Mutating a nanobody against the copper chaperone CopZ

Target, the bacterial copper chaperone CopZ: METIKFKVTGMSCEHCVKRVEESVLTINGVEKVKVHLKKGIAKVKYNQQLATPAKINDAVIAAGYEASIVE

Starting nanobody, numbered sequentially along its chain: QVQLVESGGGLVQAGGSLRLSCAASGSISSSYAGGWYRQAPGKQRELVATIFSRGSIIYADSVKGRFTISRDNAKNTVYLQMNSLKPEDTAVYYCRHILEVDHEAVNYWGQGTQVTVSS

Folding the sequences together gives this model.
Amino acid sequence: METIKFKVTGMSCEHCVKRVEESVLTINGVEKVKVHLKKGIAKVKYNQQLATPAKINDAVIAAGYEASIVE
Amino acid sequence: QVQLVESGGGLVQAGGSLRLSCAASGSISSSYAGGWYRQAPGKQRELVATIFSRGSIIYADSVKGRFTISRDNAKNTVYLQMNSLKPEDTAVYYCRHILEVDHEAVNYWGQGTQVTVSS
């Protein structure tokens, strides 16, 4: 299991946070997500054998937001 | 702590129906998406159906028109109505709840229930 942070822009409300969280958590291997709305940071715990940071980032983009890997 | 209780699996003849249910209980702040996955022997776990907090639904192509996902948010329960079952639907079915617990959104998985469809 690894943990990575994403910078996510375009989240303006709690509904936006839920959309990002659900999209990411639907990726096989993602275990949990914590989003700090004000900072625009999503912290994601995932199984590196099943998921990659790139695939998780793509899920955020598919939900309609911009995302980039921070660490 | 969160517990998931699955029920409704079993043995059924091809063309038959089963209804799965999965109730989440415990210290839950908020209920997000609920869904069902399945895993046949020697295969990777695959998505069957997901119902999101906003009410949108995704089905795997192989089950569209035959399976229906629904939920009862008051009971934190998700259901899967499986109609027109085929032998290839044979698998262990796992429920999945995305739940907010202690300020984090987390995937919770059931222990799995066997569905066997005989020809």
């Amino acid at each position: 299991m690894e943990t990575i942070k994403f910078k996510v822009t375009g989240m303006s409300c709690e509904h936006c946070v839920k959309r990002v969280e659900e999209s990411v958590l639907t990726i096989n291997g993602v275990e949990k997500v914590k989003v700090h709305l004000k900072k625009g940071i999503a912290k994601v715990k995932y199984n590196q054998q099943l998921a990659t940071p790139a695939k998780i980032n793509d899920a955020v983009i598919a939900a309609g937001y911009e995302a980039s890997i921070v660490e | 702590q969160v517990q998931l209780v699955e029920s409704g699996g079993g043995l059924v003849q091809a063309g038959g129906s089963l209804r799965l249910s999965c109730a989440a209980s415990g210290s839950i702040s908020s209920s997000y998406a609920g869904g069902w996955y399945r895993q046949a022997p020697g295969k990777q776990r695959e998505l069957v159906a997901t119902i999101f907090s906003r009410g949108s639904i995704i089905y795997a192509d192989s089950v569209k028109g035959r399976f229906t996902i629904s939920r009862d948010n008051a009971k934190n329960t998700v259901y899967l109505q499986m109609n027109s079952l085929k032998p290839e639907d044979t698998a262990v079915y796992y429920c999945r709840h995305i739940l907010e617990v202690d300020h984090e959104a987390v995937n919770y998985w059931g222990q799995g229930t066997q569905v066997t469809v005989s020809s």

Every structure and outcome described here was computed, and none rests on a measurement of binding.

1. The first mutant was F52L/S53A/E104W/N107Q, with the starting design as the reference. In CDR2, F52 lay against the target's helix residue E22 and S53 hydrogen-bonded to it. In CDR3, E104 formed a salt bridge with target K32, and N107 bonded to the target backbone at L25, V30 and E31. The prediction was that this mutant, if tested, should come out behind the reference. W104 spread over target K32, V33, K34 and K43, but the salt bridge disappeared, A53 kept only its backbone bond, and L52 and Q107 hardly reached the target. The added packing probably could not repay the lost polar contacts.

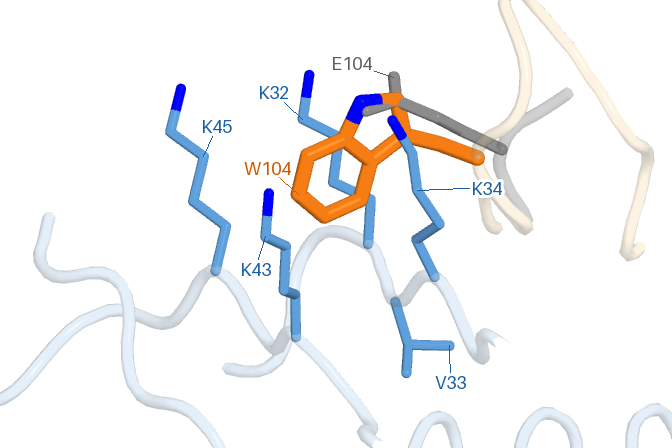
E104W beside target K32, V33, K34 and K43, with the old side chain gray, the new one orange and target residues blue. These views use one predicted model apiece and draw its polar contacts as dashes; the text counts only contacts that most of the models share.

2. F52Y/S53R/R54Y/V106Q changed both CDR2 contacts to target E22, along with R54, which lay against target R19, and V106 in CDR3, which touched target K32. It yielded a binder predicted to grip far less firmly than the reference. No reliable pose emerged, so the cause was uncertain, though arginine may have been too long to replace the serine at 53.

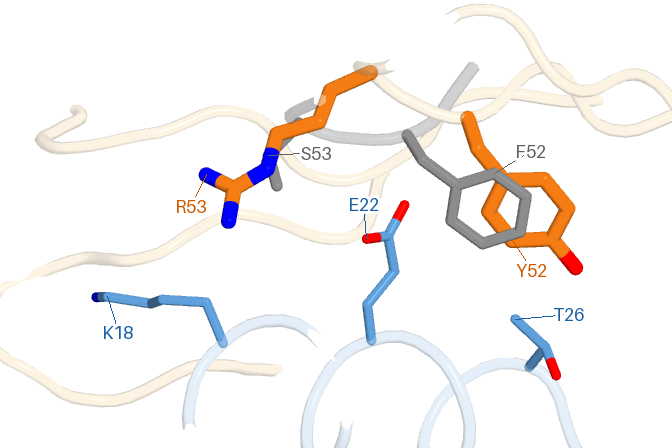
S53R and F52Y near target K18, E22 and T26.

3. A33Y/A105D replaced two alanines. A33 in CDR1 bonded through its backbone to target E22, while A105 in CDR3 touched target E21 and paired backbone to backbone with the target's strand residue V33. The computed outcome for engagement was a large loss. The mutant could not be placed with confidence; plausibly the larger side chains lacked room, and target E21 repelled the aspartate.

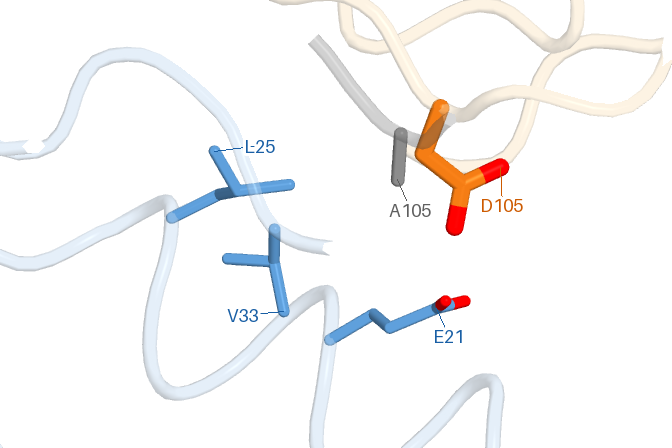
A105D, overlaid on the reference pose, with target E21, L25 and V33.

4. E104I/A105V put branched hydrophobic residues in place of the glutamate beside target K32 and K34 and the alanine paired with target V33. In a test, it would be expected to finish far behind the reference. Its contacts were unresolved, but isoleucine cannot form a salt bridge, and valine may have crowded the backbone pairing.

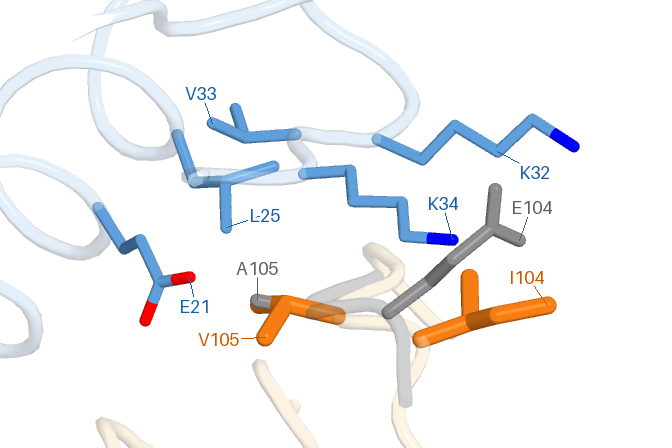
A105V and E104I, overlaid on the reference pose, with target E21, K32, V33 and K34.

5. R54Q/A105F removed the positive charge next to target R19 and placed a ring on the alanine beside target E21. The resulting binder was predicted to hold CopZ less firmly than the reference did. No dependable pose was found. Relief of repulsion at 54 may have partly offset crowding at 105, but the two effects could not be separated.

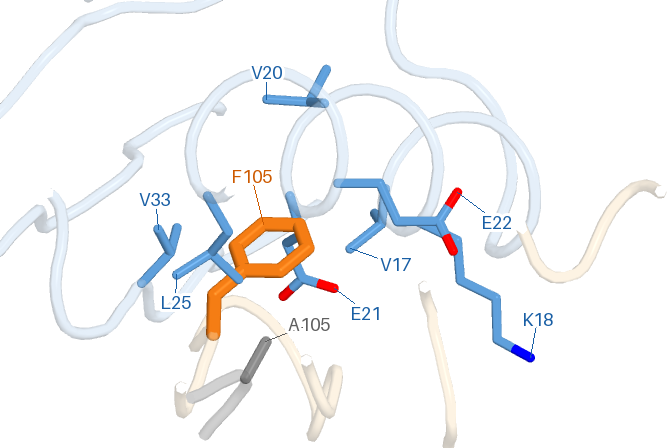
A105F, overlaid on the reference pose, among target K18, E21, L25 and V33.

6. S30V/Y32R/F52H/E104K altered all three loops. In CDR1, S30 grazed target K18, and Y32 covered target K18, E21 and E22, bonding to E21; F52 and E104 met target E22 and K32, respectively. The modelled result was a steep drop in engagement. The geometry was uncertain, although a lysine at 104 would probably have been repelled by the two target lysines there.

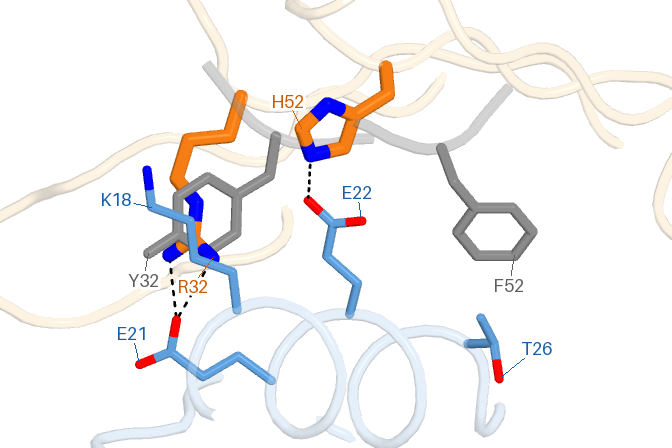
Y32R and F52H near target K18, E21, E22 and T26.

7. S30L/N107T changed the serine at the edge of target K18 and the asparagine bonded to target L25, V30 and E31. Were it tested, it would be expected to trail the reference badly. No trustworthy pose was obtained. Threonine is shorter than asparagine and has no amide, so it likely could not reproduce the side-chain bonds to the target backbone.

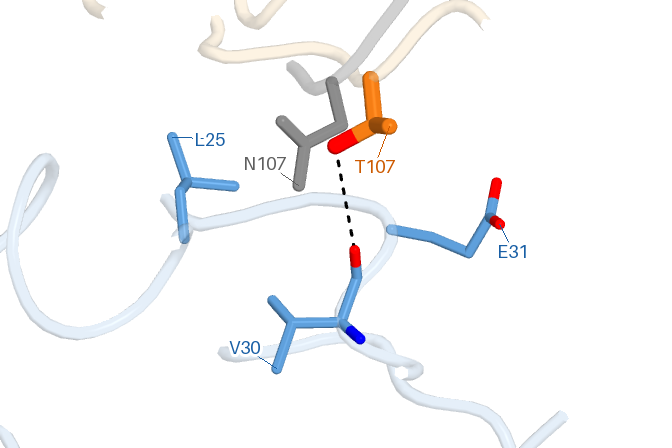
N107T beside target L25, V30 and E31.

8. Y32S/F52D/S53Y/A105N replaced four residues that lay against the target helix around E21 and E22. It gave a binder with a much weaker predicted grip than the reference. The new contacts could not be assigned. An aspartate facing target E22 and extra bulk at 53 and 105 were all plausible causes.

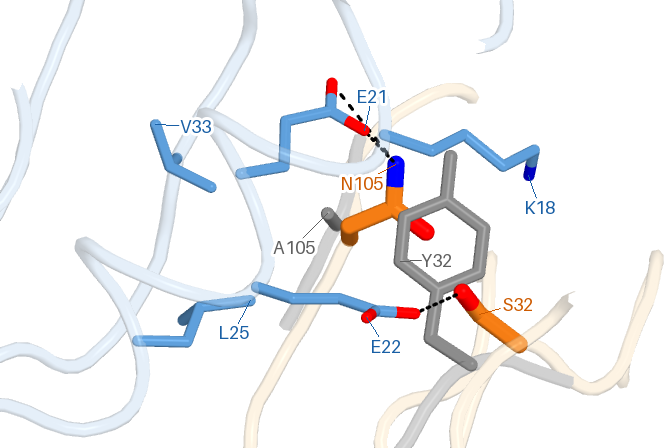
A105N and Y32S with target K18, E21, E22 and V33.

9. S30R/Y32L/A33V/F52I changed the serine near target K18 and made three residues touching target E22 into branched aliphatics. The predicted effect on engagement was a heavy loss, and the starting design remained the reference. With no credible pose, contacts offered no explanation.

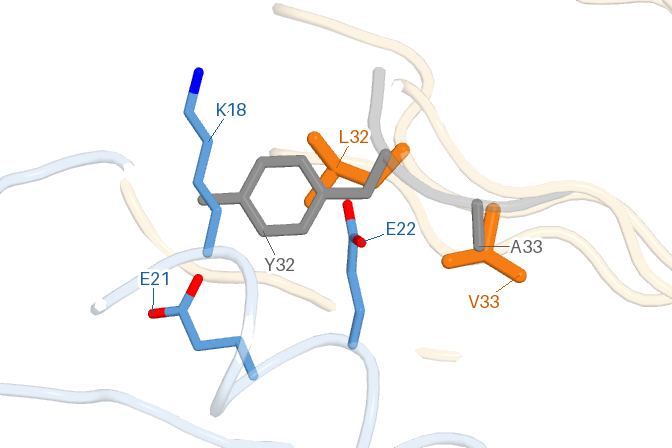
Y32L and A33V near target K18, E21 and E22.

10. I98S/E100R lay within CDR3, where I98 rested on target E22 and L25 and E100 had no stable contact. If tested, it was expected to come out ahead of the reference, and it became the new reference. R100 formed a salt bridge with target E21, while S98 only brushed target L25. Binder R45, F52 and N107 gained packing on target N28, T26 and E31, respectively, and Y32 let go of target K18 and E21. Reversing a charge near the helix's glutamates probably helped, though neither mutation was tried alone.

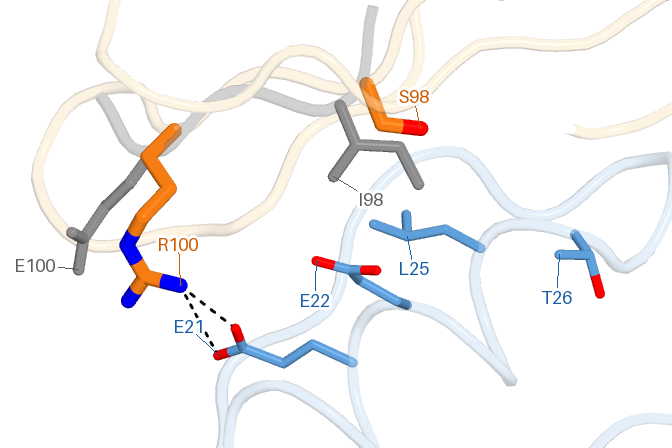
I98S and E100R with target E21, E22, L25 and T26.

11. S31N/E104D was built on I98S/E100R. S31 in CDR1 had no lasting contact, and E104 touched target K32 and K34. The binder it yielded was predicted to grip about as firmly as the reference, and it was not kept. N31 stayed free, and D104 retained the salt bridge to K32 without packing on K34, suggesting that charge mattered more than length here.

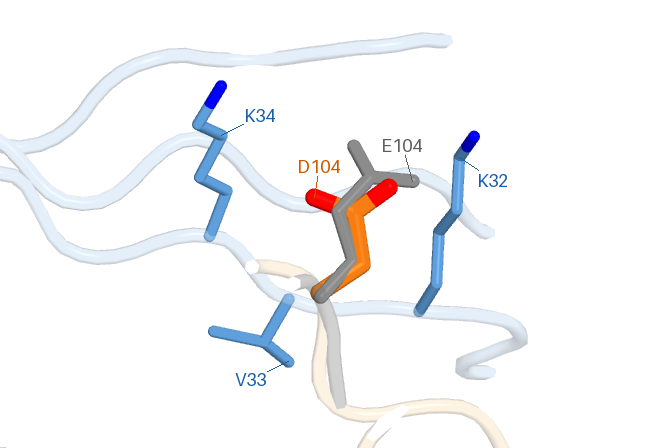
E104D beside target K32, V33 and K34.

12. S53V/A105F enlarged the serine bonded to target E22 and the alanine paired with target V33. The outcome for predicted engagement was a large loss. No pose was secure, but valine lacks the hydroxyl that bonded to E22, and phenylalanine may have pushed CDR3 away from the target strand.

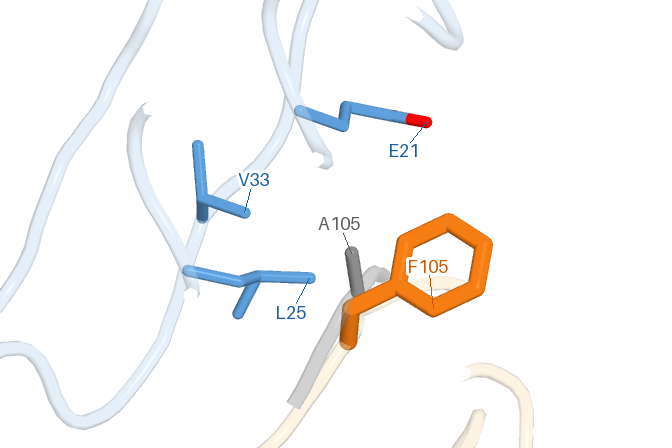
A105F near target E21, L25 and V33.

13. I28V/Y32S/A33P/R54Y changed three CDR1 residues with no persistent contact in the current reference, plus the arginine near target R19. Put to a test, it would be expected to beat the reference, and all four mutations were carried forward. P33 packed against target E22 and Y54 against target R19 and E22, while V28 and S32 stayed free. Binder R45 lost a hydrogen bond to target N28, and W109 and N107 lost packing on target N28 and E31, respectively. Trading charge repulsion for ring packing was a likely benefit, although no mutation was isolated. R54Y and Y32S had appeared in losing mutants 2 and 8, so a combination's failure did not rule out its members.

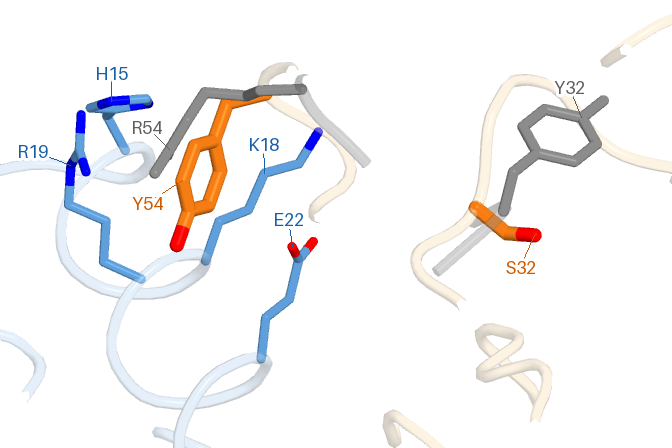
R54Y and Y32S with target H15, K18, R19 and E22.

14. P33L/S53V/R100K/N107A altered two contacts to target E22, the salt bridge to target E21 and the asparagine bonded to target L25, V30 and E31. It produced a binder computed to hold far less firmly than the new reference. Its placement was unreliable. Lysine preserved the charge at 100, so the lost hydrogen-bonding groups at 53 and 107 were likelier causes.

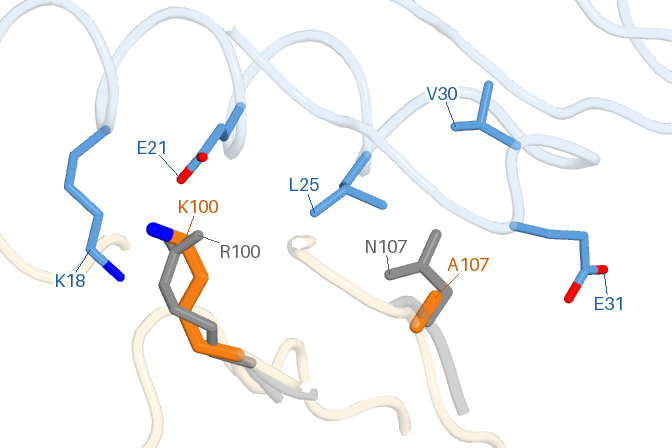
N107A and R100K with target E21, L25, V30 and E31.

15. T50S/N107K trimmed a CDR2 threonine resting on target T26 and replaced the asparagine that held the target backbone at L25 and V30. The consequence for modelled engagement was a severe loss. No convincing pose resulted. An amide both donates and accepts hydrogen bonds, whereas lysine's charged tip only donates, which may have left this site unsatisfied.

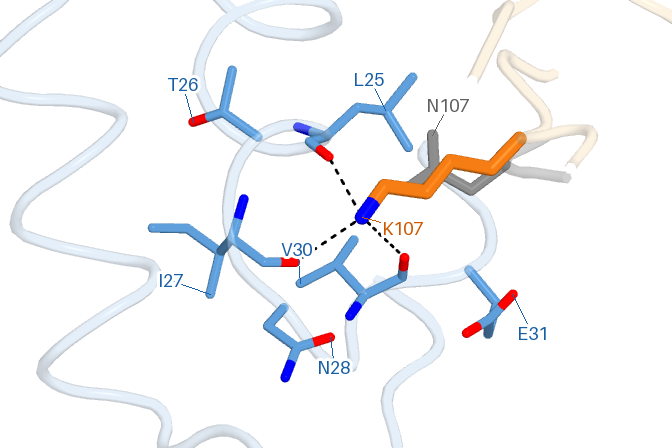
N107K near target L25, T26, N28, V30 and E31.

16. S53Q/N107F lengthened the residue bonded to target E22 and put a ring at the position bonded to target L25 and V30. If tested, it was predicted to fall well short of the reference. The contacts remained undefined, but phenylalanine cannot make the amide's bonds, and glutamine, though polar, was perhaps too long for the serine's place.

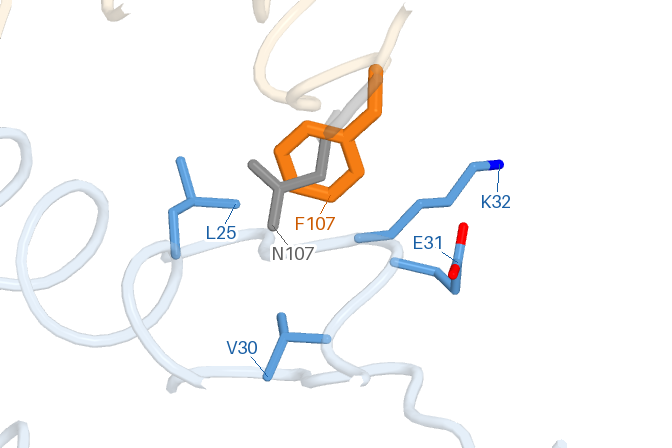
N107F beside target L25, V30, E31 and K32.

17. S53D/Y54F/S98P/E104G changed S53 at target E22, Y54 at target R19 and E22, S98 near target L25, and E104 at target K32 and K34. The binder was predicted to grip much less firmly than the reference. D53 gained a salt bridge to target K18 but sat near the like charge of E22, F54 packed only on R19, P98 still just grazed L25, and G104 lost the bridge to K32. Binder Q44 reached target L50, and R45 exchanged packing on target N28 for a backbone bond. Repulsion and lost contacts probably outweighed the gains, and proline and glycine may have disturbed CDR3.

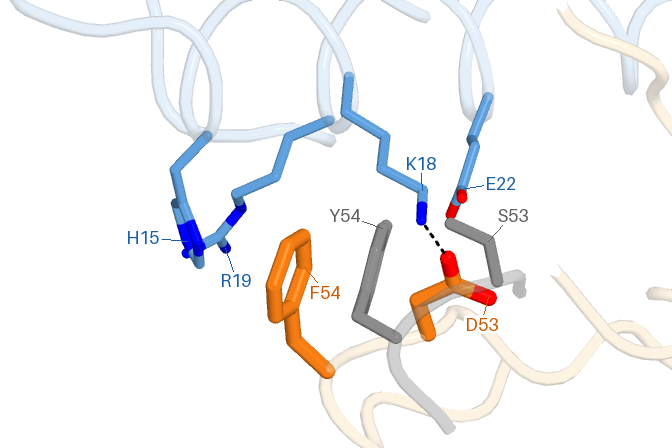
Y54F and S53D with target H15, K18, R19 and E22.

18. S29P/V106T changed a CDR1 serine without steady contacts and the valine lying on target K32. The predicted outcome for engagement was essentially no change, so the reference stood. P29 stayed free and T106 still touched K32, probably because threonine resembles valine in shape. Binder R45 traded packing for hydrogen bonds at target N28, R100 gained packing on target E21, and E104 lost it on target K34.

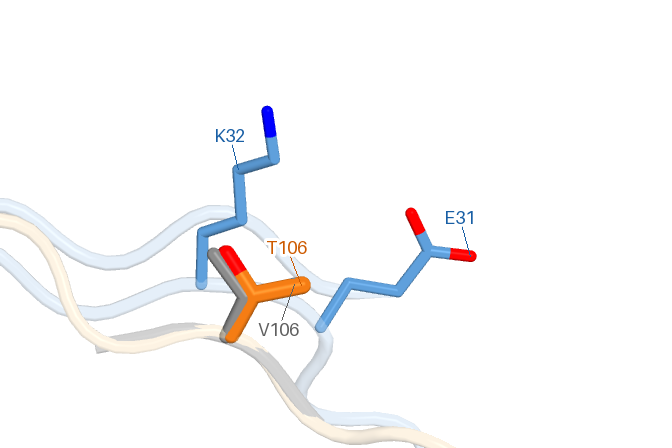
V106T beside target E31 and K32.

The best design was mutant 13, carrying I28V/Y32S/A33P/R54Y/I98S/E100R. It was predicted to bind far better than the start, with moderate confidence in its modelled interface.

Final sequence: QVQLVESGGGLVQAGGSLRLSCAASGSVSSSSPGGWYRQAPGKQRELVATIFSYGSIIYADSVKGRFTISRDNAKNTVYLQMNSLKPEDTAVYYCRHSLRVDHEAVNYWGQGTQVTVSS

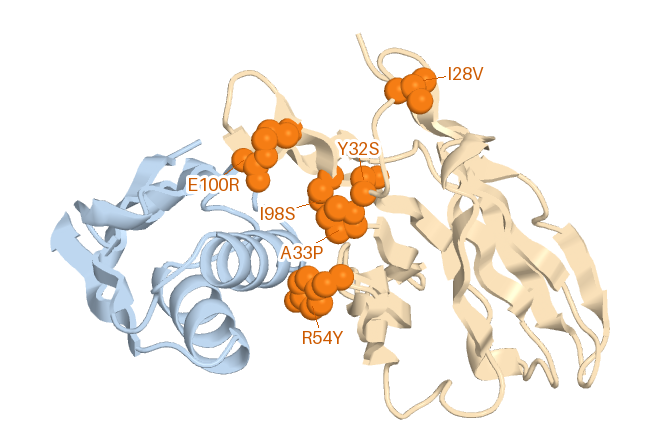
The final complex, with CopZ pale blue, the nanobody pale orange and side chains that differ from the start as orange spheres.

Along the CopZ strand, the predictions favored a CDR3 that paired with the target backbone: a small alanine at 105, an asparagine at 107 to bond to target L25 and V30, an acid at 104 for target K32, and valine or threonine at 106. On the helix, they favored arginine at 100 opposite target E21, a serine hydroxyl at 53 for target E22, and rings at 33, 52 and 54 packed around that glutamate. Binder T50, F52 and framework Y37 covered target T26, and framework R45 met target N28.

The predictions disfavored every mutant that replaced binder F52, S53, A105 or N107, although each such change came with others. On that evidence, the things to avoid were bulk at 53 or 105, loss of the hydroxyl at 53, the acid at 104 or the asparagine at 107, and like charges facing target R19, E21, E22 or K32.